Scientist: The target is Cmr5, a CRISPR type III-B protein from Clostridium: MDNKSRIIDLNRKRAITSYINLKRFLKDCNINDNNKKRMRSCCRKLPLLIKNNGLLNTLNFIKEKDNGKNEFSYLYSWIEDWLNRIEDDHGGDIIKKLVTLDNSGYYIYTKEAIQISIWYKRHAESMIAEAM

The starting minibinder is: MREALKRLSKRLFRRIHRAWDRYEESGGGDEEVKALILALFYQYVITILAINELDGDDDFFDD

How does it sit?

Colleague: All structures and binding outcomes here are computed predictions, not measurements. The binder's first helix lies against target Tyr19 and Lys23, its second against target Ile8, Arg12 and Trp119, and its tail reaches target Lys51 and Lys111.

Scientist: Each step makes substitutions in the parent, the best binder so far. Do p.Trp20Tyr and p.Leu49Met reduce its hold?

Colleague: Binder Trp20 touches target Tyr19, Ile20 and Lys23; binder Leu49 touches target Ile8. No, the predicted hold becomes firmer, and this becomes the parent. Both replacements keep those partners, so contacts don't explain the gain.

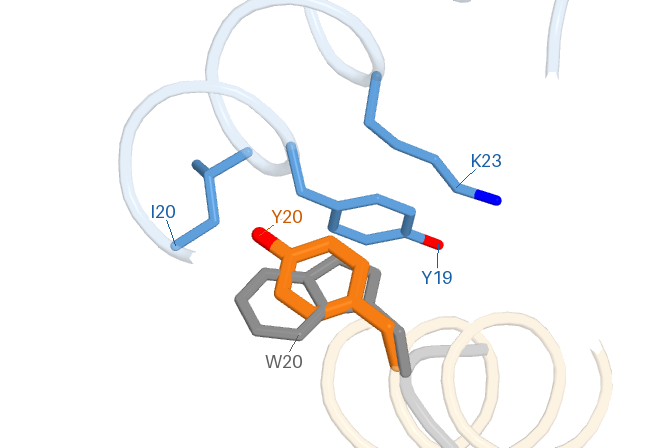
Substitution p.Trp20Tyr (old side chain gray, new orange) beside target Tyr19, Ile20 and Lys23 (blue). These views use one predicted model apiece and draw its polar contacts as dashes; some don't hold up in repeat predictions, and the text doesn't count them.

Scientist: Are p.His17Ser, p.Phe41Met, p.Ile46Arg and p.Ile48Val bad news for binding?

Colleague: The originals' target partners include Lys23, Ala15, Ile8 and Trp119, respectively. The predicted news is neither good nor bad, so the parent stays. Serine loses target Lys23 but still hydrogen-bonds to Tyr19. The others keep their partners, methionine plausibly supplying phenylalanine's greasy surface.

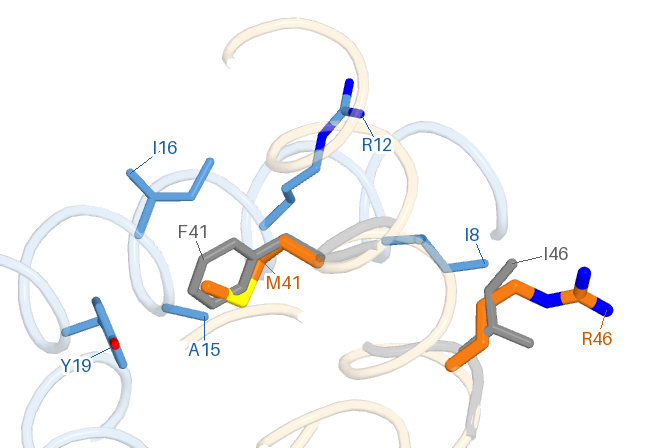
Substitutions p.Phe41Met and p.Ile46Arg beside target Ile8, Arg12 and Tyr19.

Scientist: Would you expect p.Glu24Arg and p.Ile48Leu to loosen the hold?

Colleague: Binder Glu24 pairs with target Lys27; binder Ile48 rests on target Trp119 and Arg122. Yes, the modelled hold loosens greatly. No reliable pose emerges, though arginine facing lysine suggests repulsion.

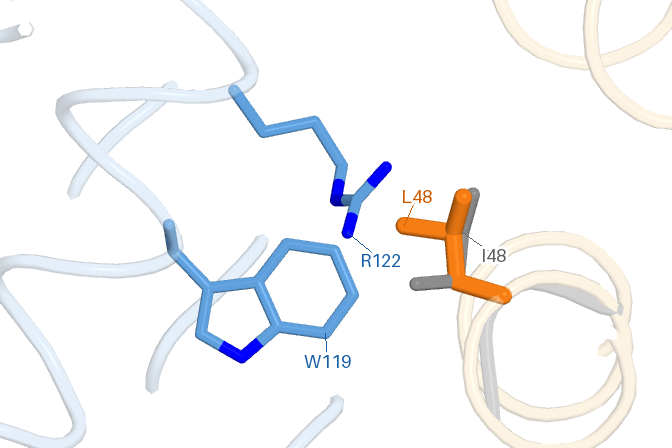
Substitution p.Ile48Leu, overlaid on the parent's pose, beside target Trp119 and Arg122.

Scientist: Do p.Tyr44Trp, p.Ile46Asp, p.Asp59Met and p.Phe60Leu make the association less stable?

Colleague: Binder Tyr44, Ile46 and Phe60 meet target Trp119, Ile8 and Ile118, respectively; binder Asp59 has no steady partner in this parent. Yes, predicted stability falls sharply. The new aspartate pairs with target Arg12, perhaps drawing it away from binder Leu38 and Phe41, which both lose it.

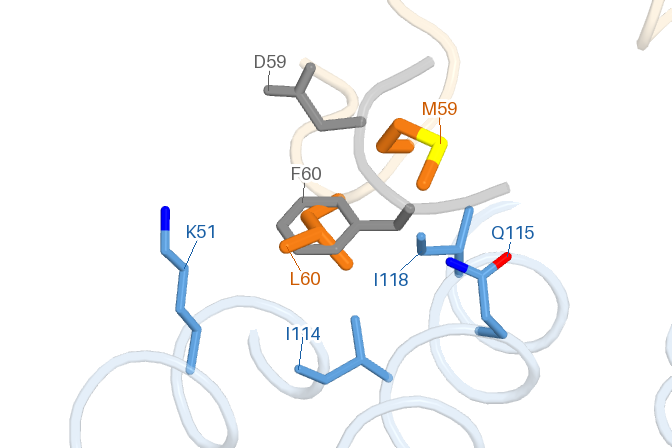
Substitutions p.Phe60Leu and p.Asp59Met beside target Gln115 and Ile118.

Scientist: Do p.Ile16Gly, p.His17Ile, p.Glu24Arg and p.Phe41His reduce the hold?

Colleague: Binder Ile16, His17 and Phe41 all touch target Tyr19, while binder Glu24 pairs with target Lys27. Yes, the predicted hold is greatly reduced. The binder's placement becomes uncertain; lost packing, charge reversal and a helix weakened by glycine could each contribute.

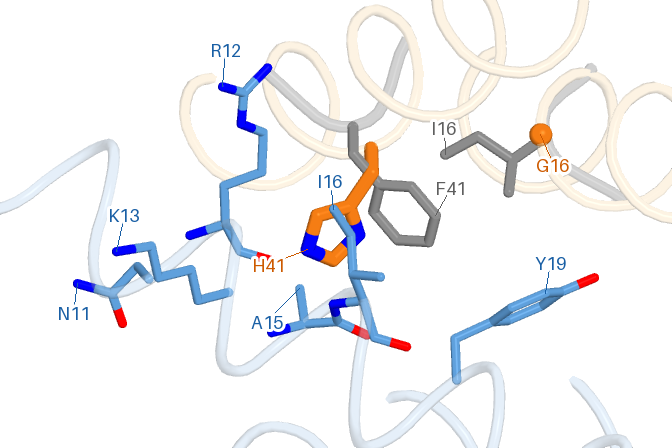
Substitutions p.Phe41His and p.Ile16Gly, overlaid on the parent's pose, beside target Arg12 and Tyr19.

Scientist: Are p.Leu38Arg, p.Asn52Asp, p.Phe60Asn and p.Phe61Met bad news?

Colleague: The first three originals hydrogen-bond to target Arg12, Arg122 and Gln115, respectively; the last grazes Gln115. Yes, it's bad news for predicted binding. Aspartate forms a salt bridge with target Arg122, but binder Asn60 loses target Gln115 and Ile118, and binder Arg38 only brushes target Arg12. Those losses may outweigh the bridge.

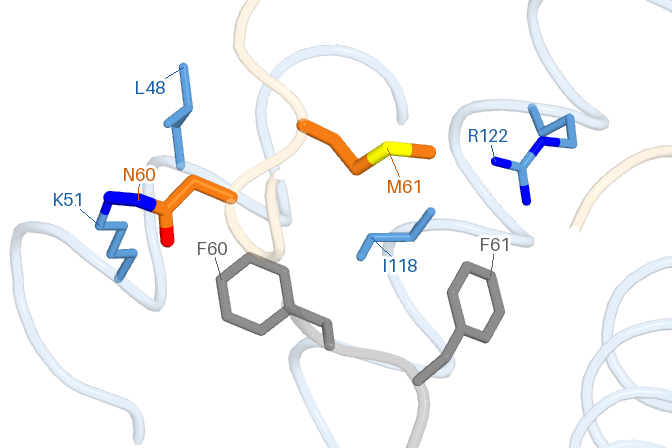
Substitutions p.Phe60Asn and p.Phe61Met beside target Ile118 and Arg122.

Scientist: Would you expect p.Ile48Trp and p.Asp63Asn to loosen the hold?

Colleague: Binder Ile48 contacts target Trp119 and Arg122; binder Asp63 grazes target Lys111. No, the computed hold is essentially unchanged, and the parent stays. Tryptophan keeps both partners, suggesting room for bulk, while asparagine finds no lasting contact.

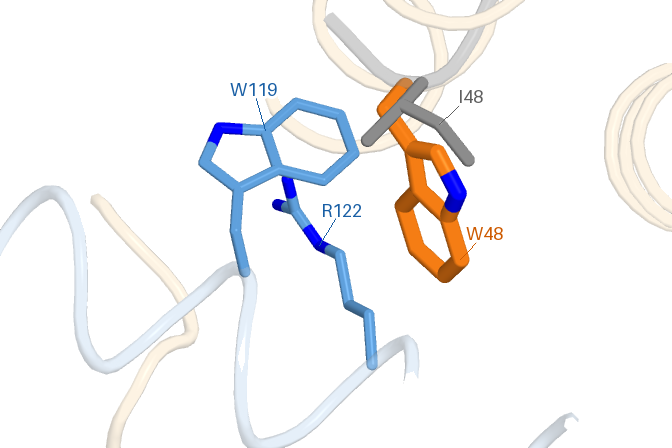
Substitution p.Ile48Trp beside target Trp119 and Arg122.

Scientist: Do p.Tyr44Arg, p.Asp59Asn, p.Phe60Trp and p.Phe61Glu destabilize the association?

Colleague: Binder Asp59 is free; the three aromatics touch target Trp119, Ile118 and Gln115. Yes, the modelled association is less stable. The new tryptophan packs broadly, but binder Arg44 leaves target Trp119 and sits near target Arg122, where like charges probably repel.

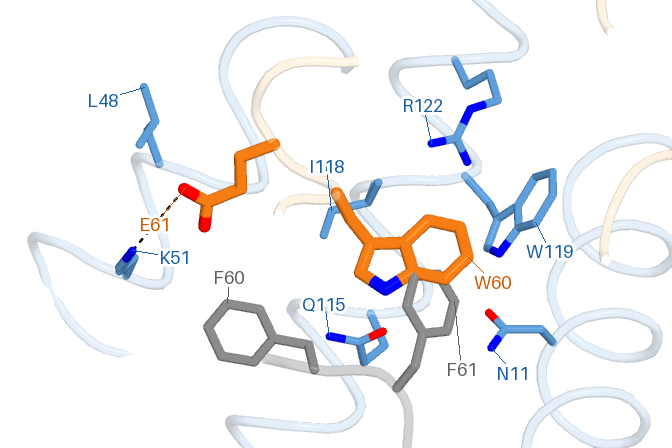
Substitutions p.Phe60Trp and p.Phe61Glu beside target Ile118, Trp119 and Arg122.

Scientist: Do p.Val45Gly and p.Asp59Lys reduce the hold?

Colleague: Binder Val45 nestles against target Asn11, Arg12 and Trp119; the aspartate is unengaged. Yes, the predicted hold is reduced. The binder shifts, with glycine's backbone bonding to target Asn11 and lysine skimming target Lys121. Removing valine probably leaves a gap.

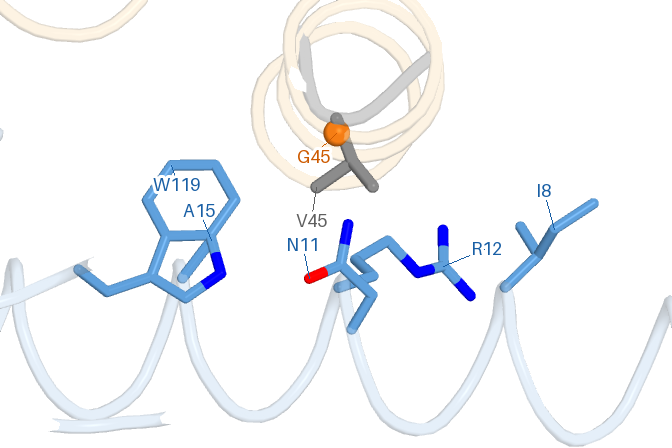
Substitution p.Val45Gly beside target Asn11, Arg12 and Trp119.

Scientist: Are p.Phe41His and p.Asp63Tyr bad news?

Colleague: Binder Phe41 covers target Arg12, Ala15, Ile16 and Tyr19; binder Asp63 brushes target Lys111. Yes, very bad news for predicted binding. Tyrosine settles against that lysine, but histidine loses target Ala15 and Tyr19, suggesting it is too small and polar for this patch.

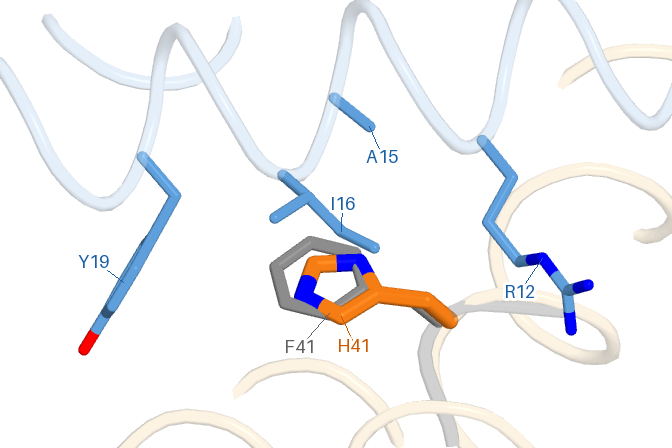
Substitution p.Phe41His beside target Arg12, Ala15, Ile16 and Tyr19.

Scientist: Would you expect p.Tyr20Asn and p.Phe60Val to loosen the hold?

Colleague: Binder Tyr20 lies on target Tyr19, Ile20 and Lys23; binder Phe60 meets target Gln115 and Ile118. No, the expected hold is about the same, so the parent remains. Asparagine hydrogen-bonds to target Lys23, and valine keeps the backbone bond to target Gln115. New salt bridges elsewhere may offset lost packing.

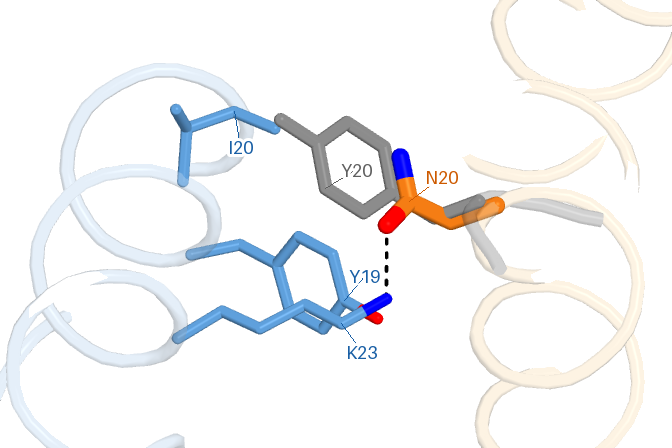
Substitution p.Tyr20Asn beside target Tyr19, Ile20 and Lys23.

Scientist: Do p.Val45Ile and p.Asp63Ser make the association less stable?

Colleague: The valine sits among target Asn11, Arg12 and Trp119; the aspartate skims target Lys111. Yes, computed stability drops greatly. Isoleucine adds target Ile8, but binder Ile46 and Ile48 lose target Ile8 and Trp119, respectively. Serine makes only glancing contacts, so isoleucine's extra bulk may be wedging the helix away.

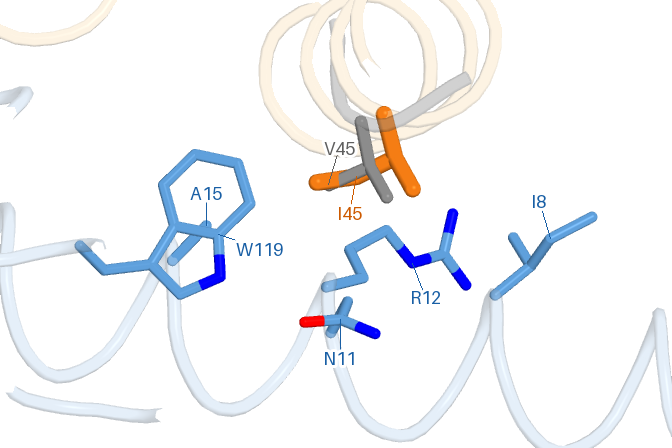
Substitution p.Val45Ile beside target Ile8, Asn11, Arg12 and Trp119.

Scientist: Are p.Tyr44Phe and p.Asp59Glu bad news?

Colleague: Binder Tyr44 leans on target Trp119; the aspartate lacks a steady partner. The prediction is neither good nor bad, and neither is kept. Phenylalanine preserves the contact, suggesting the hydroxyl is dispensable. Glutamate reaches target Gln115, Ile118 and Arg122 without evident benefit.

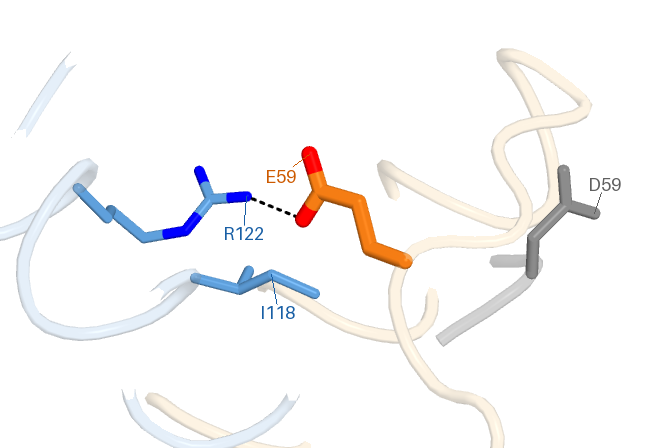
Substitution p.Asp59Glu beside target Ile118 and Arg122.

Scientist: Would you expect p.Asn52Asp, p.Phe60Tyr, p.Asp62Asn and p.Asp63Asn to loosen the hold?

Colleague: The originals meet target Arg122, Ile118, Arg14 and, faintly, Lys111, respectively. No, the modelled hold is about level, and the parent stands. A salt bridge to target Arg122 and wider tyrosine packing, including target Pro47 and Leu48, may balance the lost bridge to target Arg14.

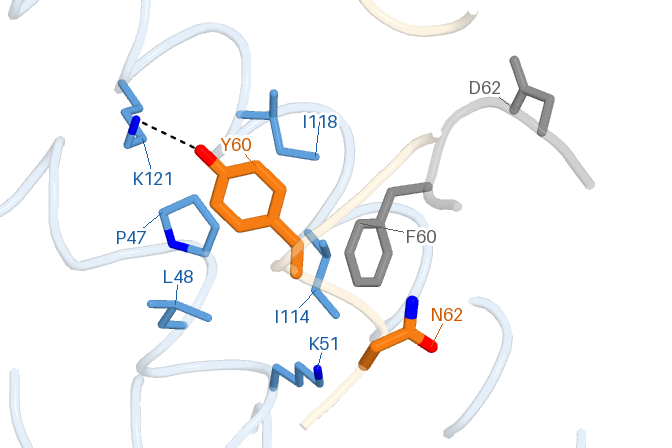
Substitutions p.Phe60Tyr and p.Asp62Asn beside target Pro47, Leu48, Lys51 and Ile118.

Scientist: Do p.Phe41Met, p.Val45Phe, p.Asp59Glu and p.Phe61Met destabilize the association?

Colleague: Binder Phe41 and Val45 share target Arg12; the two tail residues hardly engage. Yes, the predicted association is far less stable, with no trustworthy pose. Crowding at binder position 45 is a plausible cause, since the substitutions at 41 and 59 appear in tolerated variants.

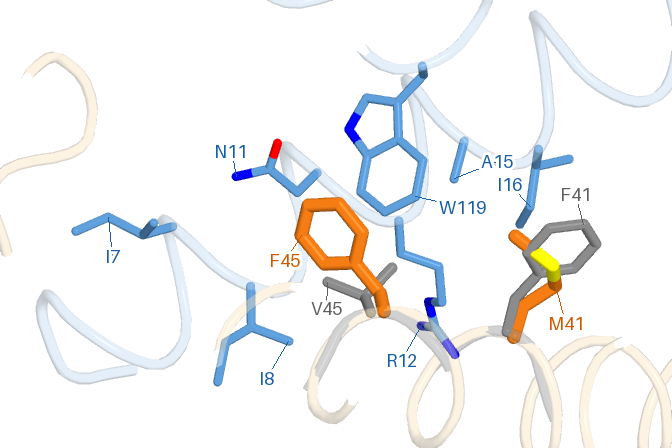
Substitutions p.Val45Phe and p.Phe41Met, overlaid on the parent's pose, beside target Asn11, Arg12 and Trp119.

Scientist: Do p.Met1Asp, p.Ile48Trp, p.Phe61Tyr and p.Asp63Asn reduce the hold?

Colleague: Binder Met1 is free and Ile48 meets target Trp119 and Arg122; the tail pair graze target Gln115 and Lys111. No, the predicted hold becomes firmer, making this the parent. Tryptophan keeps its partners, binder Tyr61 packs against target Ile118, and binder Phe60 gains target Pro47 and Leu48. Since p.Ile48Trp with p.Asp63Asn is neutral, better tail seating seems likely, though no substitution is isolated.

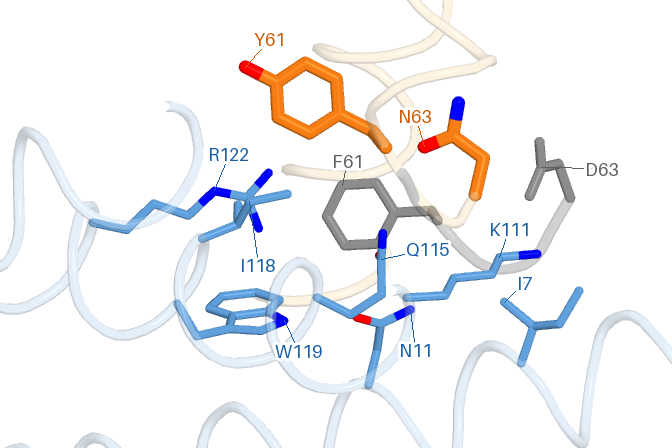
Substitutions p.Phe61Tyr and p.Asp63Asn beside target Ile7, Lys111, Gln115 and Ile118.

Scientist: Are p.Phe13Leu, p.Leu38Met, p.Tyr44Phe and p.Val45Ile bad news?

Colleague: Binder Phe13 covers target Tyr19, Ser126 and Met127; the others contact target Arg12, Trp119 or both. Yes, very bad news for modelled binding. Leucine retains only target Tyr19, and binder Phe60 loses some packing. The other replacements keep their partners, though isoleucine may again crowd position 45.

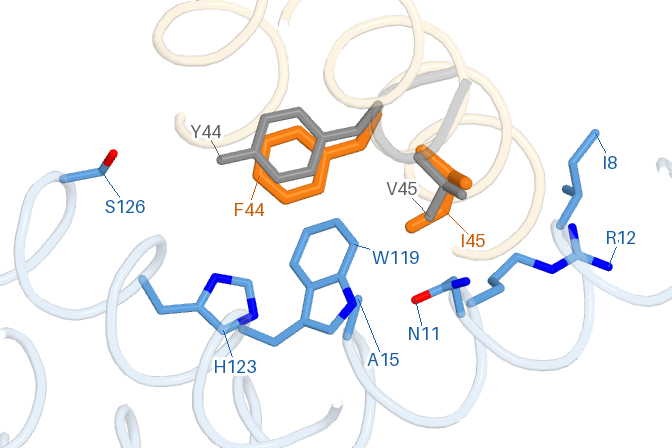
Substitutions p.Val45Ile and p.Tyr44Phe beside target Asn11, Arg12 and Trp119.

Scientist: Which design is best overall?

Colleague: The one carrying p.Met1Asp, p.Trp20Tyr, p.Ile48Trp, p.Leu49Met, p.Phe61Tyr and p.Asp63Asn, predicted to bind far better than the start, with a confidently modelled interface: DREALKRLSKRLFRRIHRAYDRYEESGGGDEEVKALILALFYQYVITWMAINELDGDDDFYDN

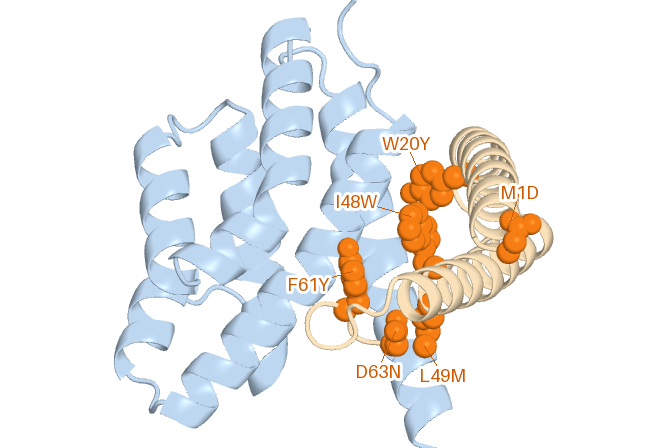
The final complex, target pale blue and binder pale orange, with changed side chains as orange spheres.

Scientist: What does this target want from a binder?

Colleague: The predictions favor a snug, nonpolar second helix: valine at binder position 45, phenylalanine or perhaps methionine at 41, and tyrosine or phenylalanine at 44 against target Trp119. Binder position 48 accepts nonpolar side chains of varied size.

They also favor keeping binder Phe13 and Tyr20 against target Tyr19, acids facing target Lys23, Lys27 and Arg14, and tail aromatics at 60 and 61 over target Ile118. They disfavor shrinking or enlarging binder Val45, histidine at 41, and arginine at 24 or 44, although each lesson is inferred from substitutions made in combination.